User: The target is a DUF1934 domain-containing protein from Cytobacillus horneckiae: MQYTVKLIELSTLIEEKAELEINGQRVVAFINSCPFEINQRGQYLVEMELTIFDDLVISKIDSDEKGIEQIGDSFSYFIRGTLNIDTGNIDAGILFDVDSEFLFDYGYLHNQNVQIRVDRLSVDFIG

The starting antibody Fv, with heavy (HC) and light (LC) chains each numbered sequentially, is: VH: EVQLVESGGGLVQPGGSLRLSCAASGFTLEYAASTWVRQAPGKGLEWVSVIVLSTRTGYADSVKGRFTISRHNSKNTLFLQMNSLRAEDTAVYYCARWDGETKEEVWGQGTTVTVSS VL: DIQMTQSPSSLSASVGDRVTITCRASQSIRKRLNWYQQKPGKAPKLLIFAASKLFTGAPSRFSGSGSGTDFTLTISSLQPEDFATYYCQQSYRRSPSTFGQGTKLEIK

Where do they meet?

Advisor: At a site combining the target's hydrophobic Ile85 and Phe104 with acidic Asp54, Asp55, Asp86, Glu101 and Asp105. HC lies over Ile85, Asp86 and Phe104, while LC arginines reach Asp54, Asp55 and Asp105. All structures and binding effects here are computed, not measured.

User: What does HC V52L/T55R do?

Advisor: Predicted affinity falls sharply. HC Val52 rests on target Phe104 and HC Thr55 hydrogen-bonds to Asp86, but the variant cannot be placed reliably. Arginine may be too long for the threonine's close fit.

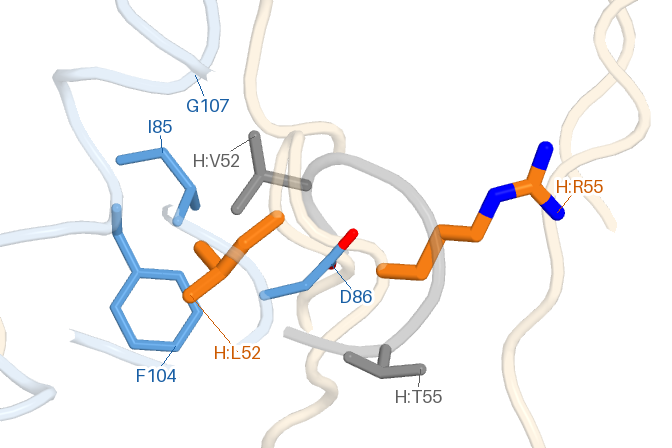
HC V52L/T55R near target Ile85, Asp86 and Phe104, with old side chains gray, new ones orange and target residues blue. In every panel, a dashed line is a polar contact in that particular model; a bond that most other predictions lack is treated as absent in the text.

User: And HC A33L/V52L/R56I?

Advisor: Computed binding goes up greatly, making this the template for later rounds. HC Leu33 presses on target Phe104, which alanine only grazed. HC Leu52 and Ile56 each cover both Ile85 and Phe104, plausibly burying enough hydrophobic surface to outweigh Arg56's lost hydrogen bonds. Leu52's presence here casts suspicion on T55R in the previous round.

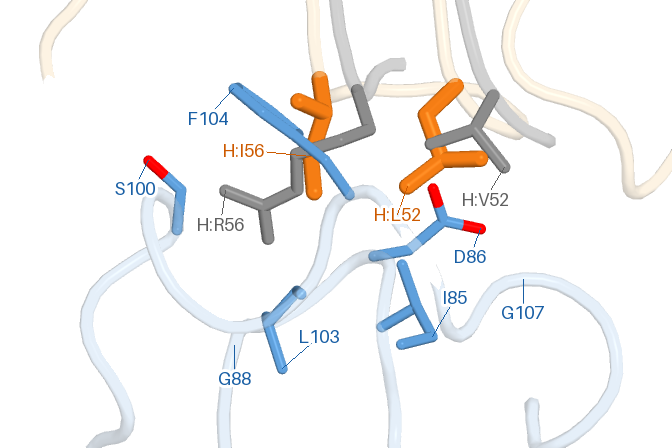
HC R56I and V52L beside target Ile85 and Phe104.

User: How about HC G100L with LC R30K/Y92T?

Advisor: It is predicted to bind far worse, with no dependable pose. In the template, LC Arg30 hydrogen-bonds to the target's Asp54 backbone, which lysine might not manage. HC Gly100 and LC Tyr92 make only glancing contacts, though replacing glycine could strain its loop.

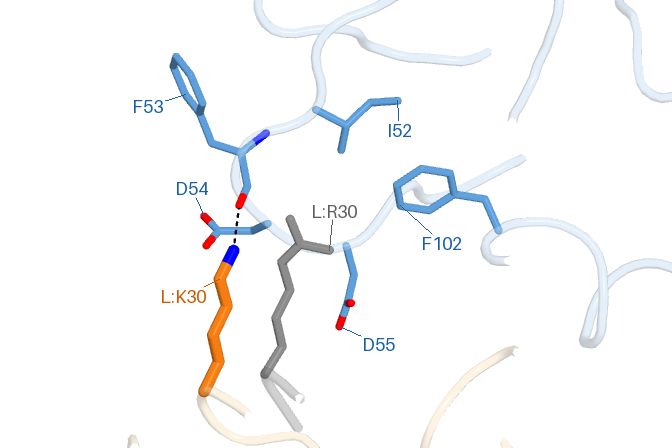
LC R30K near target Asp54 and Asp55.

User: HC T55P with LC R94H?

Advisor: Computed binding goes down steeply, and the arrangement becomes uncertain. Proline lacks the hydroxyl and backbone NH that HC Thr55 offers target Asp86. Histidine, shorter and mostly neutral, probably cannot keep LC Arg94's salt bridge to Glu101.

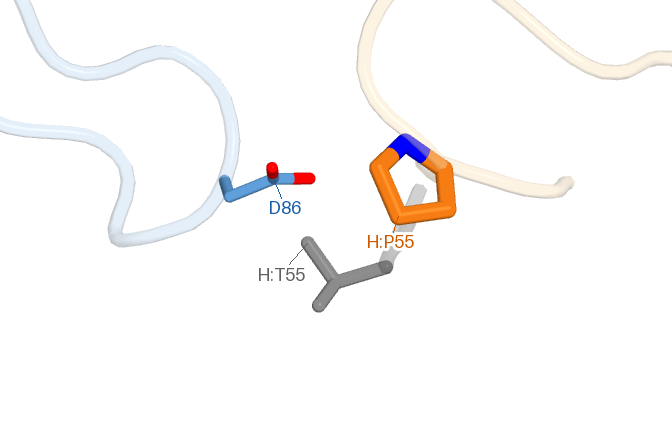
HC T55P beside target Asp86.

User: What about HC L52I/G100P/E101Q with LC Y92K?

Advisor: Predicted affinity falls a long way, leaving no trustworthy complex. Isoleucine's earlier branch could disturb HC Leu52's fit against target Ile85 and Phe104. Proline could reshape the loop that holds HC Glu101 against Tyr108.

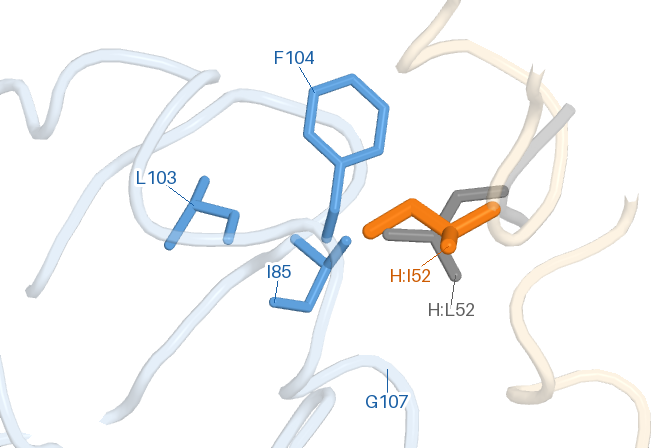
HC L52I near target Ile85 and Phe104.

User: And HC T28N with LC Y92K?

Advisor: This is predicted to bind worse. HC position 28 stays clear of the target, LC position 92 skims target Glu101 either way, and HC Ser54 even gains a hydrogen bond to Asp86. The contacts do not explain the loss.

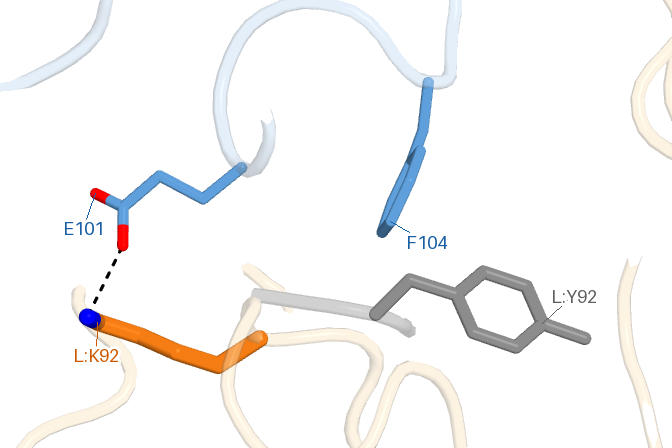
LC Y92K near target Glu101 and Phe104.

User: What happens with HC L52S/L53W?

Advisor: Computed binding goes far down, and no pose is convincing. Serine presumably gives up HC Leu52's hydrophobic cover of target Ile85 and Phe104, while tryptophan may overfill Leu53's place against Ile85 and His110.

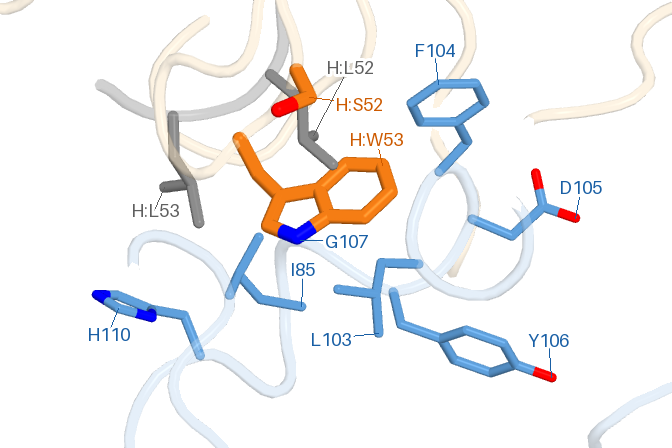
HC L52S/L53W among target Ile85, Phe104 and His110.

User: HC G100D with LC R30L/R94K?

Advisor: The variant is predicted to bind much worse and has no settled placement. Aspartate brings negative charge near target Asp105, and leucine cannot reproduce LC Arg30's side-chain hydrogen bonding around Asp54. Lysine keeps LC Arg94's charge, but perhaps not its grip on Glu101.

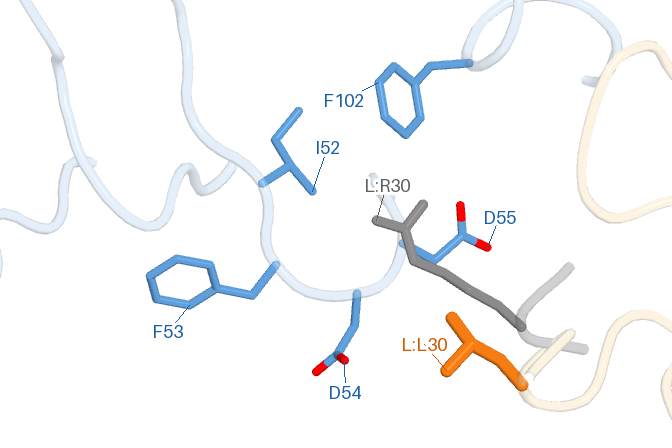
LC R30L near target Asp54 and Asp55.

User: How does HC L53T with LC R93Y fare?

Advisor: Predicted affinity rises, and this becomes the template. LC Arg93 only brushed target Glu101, whereas tyrosine hydrogen-bonds to Asp54 and leans on Asp55. HC Thr53 keeps Ile85 but releases His110. The pose shifts, with HC Tyr31 gaining Ile85 and Asp86 as HC Ser54 and Thr55 lose bonds to Asp86. The benefit may come from this whole rearrangement.

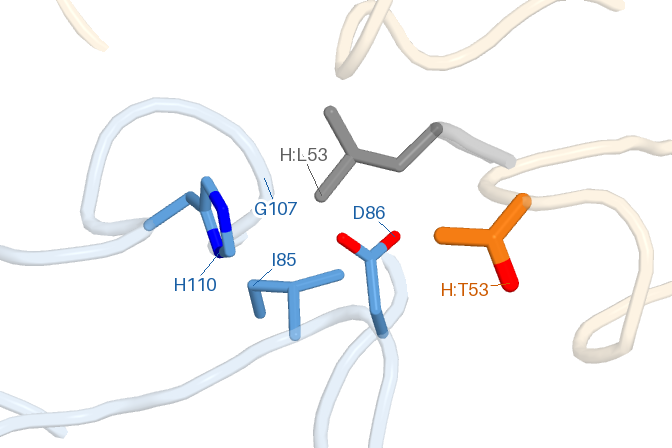
HC L53T near target Ile85, Asp86 and His110.

User: And HC Y31Q/T55A with LC Y92W/R94K?

Advisor: Predicted affinity falls heavily, and the docking is unresolved. HC Tyr31 now spans target Ile85, Asp86, Gly107 and His110, a surface glutamine may not fill. HC Thr55 contributes little contact here, but LC Tyr92's packing against Phe104 and LC Arg94's salt bridge to Glu101 are also at risk.

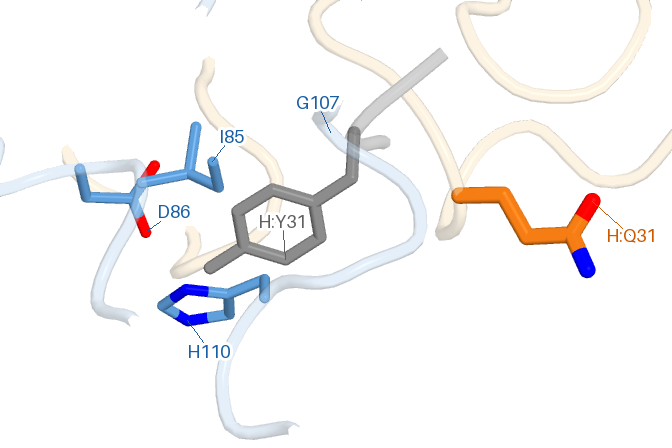
HC Y31Q among target Ile85, Asp86, Gly107 and His110.

User: What of HC Y31S/I56T/G100L?

Advisor: It is predicted to bind far worse, without a credible pose. Serine's hydroxyl probably falls short of HC Tyr31's hydrogen-bond partners, target Asp86 and His110. Threonine offers less hydrophobic surface where HC Ile56 meets Ser100, Leu103 and Phe104, and Gly100's flexibility goes too.

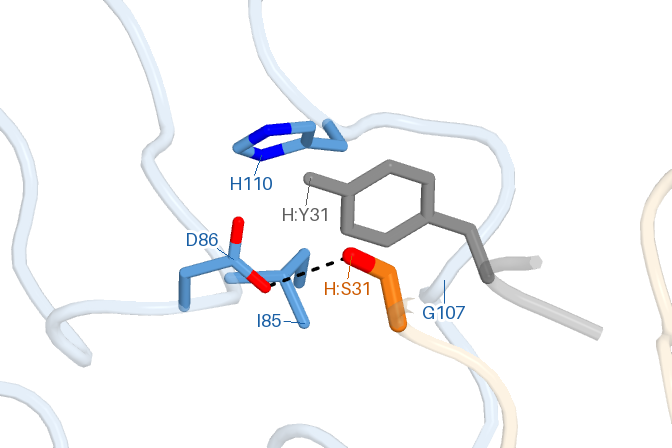
HC Y31S facing target Asp86 and His110.

User: HC Y31T/L33V?

Advisor: Computed binding goes down sharply, and the new contacts cannot be read reliably. Both side chains shrink, likely opening gaps where HC Tyr31 meets target Ile85 and His110 and where HC Leu33 meets Phe104.

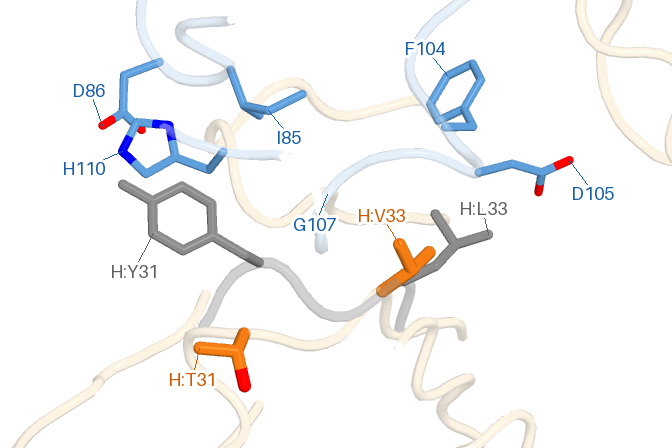
HC Y31T/L33V near target Ile85, Phe104 and His110.

User: What does LC R32K/Y92K do?

Advisor: Computed binding goes up, so both carry into the template. LC Lys32 keeps arginine's salt bridge to target Asp55 but drops the one to Asp105. LC Lys92 gives up tyrosine's contact with Phe104 and sits loosely by Asp54. These losses do not explain the gain, although extra positive charge may suit this acidic patch in the shifted pose.

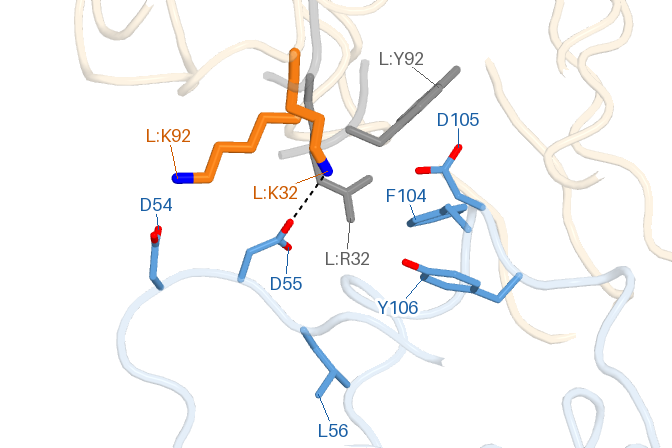
LC R32K/Y92K near target Asp54, Asp55, Phe104 and Asp105.

User: And HC T28N/A32Q with LC Y93R/P96S?

Advisor: This is predicted to bind better and becomes the template. LC Tyr93 by now only grazes target Glu101, as does the restored arginine, and the other three positions make no lasting contact. However, LC Arg94 and Ser95 gain hydrogen bonds to Glu101, perhaps because removing proline frees their loop. T28N and Y92K, unfavorable as a pair in round six, are both present, so context seems to matter.

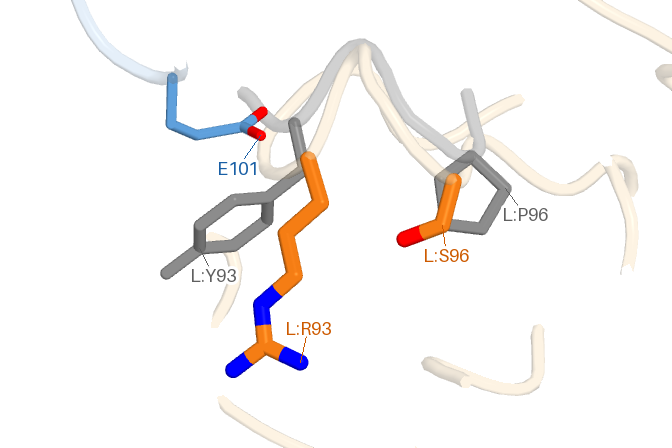
LC Y93R/P96S near target Glu101.

User: How about HC Y31A with LC K32Y/S95L?

Advisor: Predicted affinity falls greatly. HC Ala31 retains only target Gly107 from tyrosine's broad footprint. LC Tyr32 reduces the Asp55 salt bridge to a hydrogen bond, and LC Leu95 keeps Phe104 but loses serine's bonds to Glu101. A new salt bridge from LC Lys31 to Asp55 apparently cannot compensate.

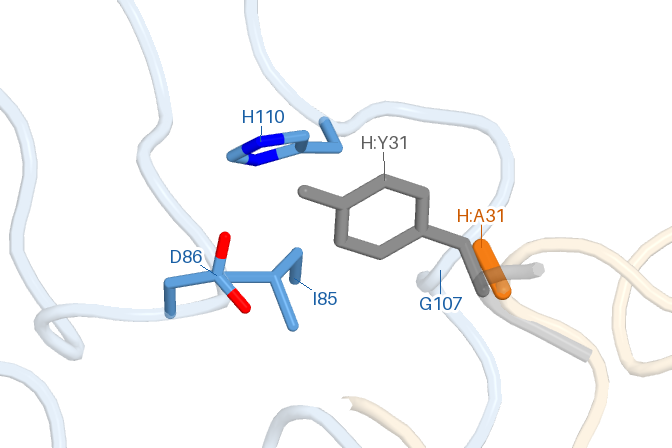
HC Y31A among target Ile85, Asp86, Gly107 and His110.

User: Which design comes out best overall?

Advisor: The round-fourteen template, which has a confidently modelled interface and is predicted to bind far better than the start. It carries HC T28N/A32Q/A33L/V52L/L53T/R56I and LC R32K/Y92K/P96S: VH: EVQLVESGGGLVQPGGSLRLSCAASGFNLEYQLSTWVRQAPGKGLEWVSVILTSTITGYADSVKGRFTISRHNSKNTLFLQMNSLRAEDTAVYYCARWDGETKEEVWGQGTTVTVSS VL: DIQMTQSPSSLSASVGDRVTITCRASQSIRKKLNWYQQKPGKAPKLLIFAASKLFTGAPSRFSGSGSGTDFTLTISSLQPEDFATYYCQQSKRRSSSTFGQGTKLEIK

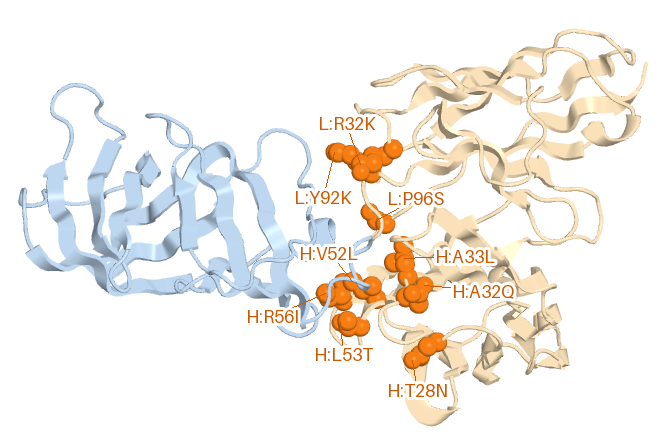
The final complex, with the target pale blue, the binder pale orange and changed side chains as orange spheres.

User: So what does this target want?

Advisor: The predictions favor aliphatic side chains over target Ile85, Leu103 and Phe104, supplied by HC Leu33, Val50, Leu52 and Ile56. They also favor HC Tyr31, whose ring packs broadly while its hydroxyl can reach Asp86 and His110.

The acidic rim suits positive charges and hydrogen-bond donors: LC Arg30 and Lys32 at Asp54 and Asp55, LC Arg94 and HC Trp98 at Asp105, and LC Ser95 with Arg94's backbone at Glu101.

Avoid shrinking HC Tyr31, making the hydrophobic cluster polar, or replacing HC Thr55, HC Gly100, LC Arg30 or LC Arg94. Every variant doing so is predicted to bind far worse, though each carries several substitutions, so individual blame remains an inference.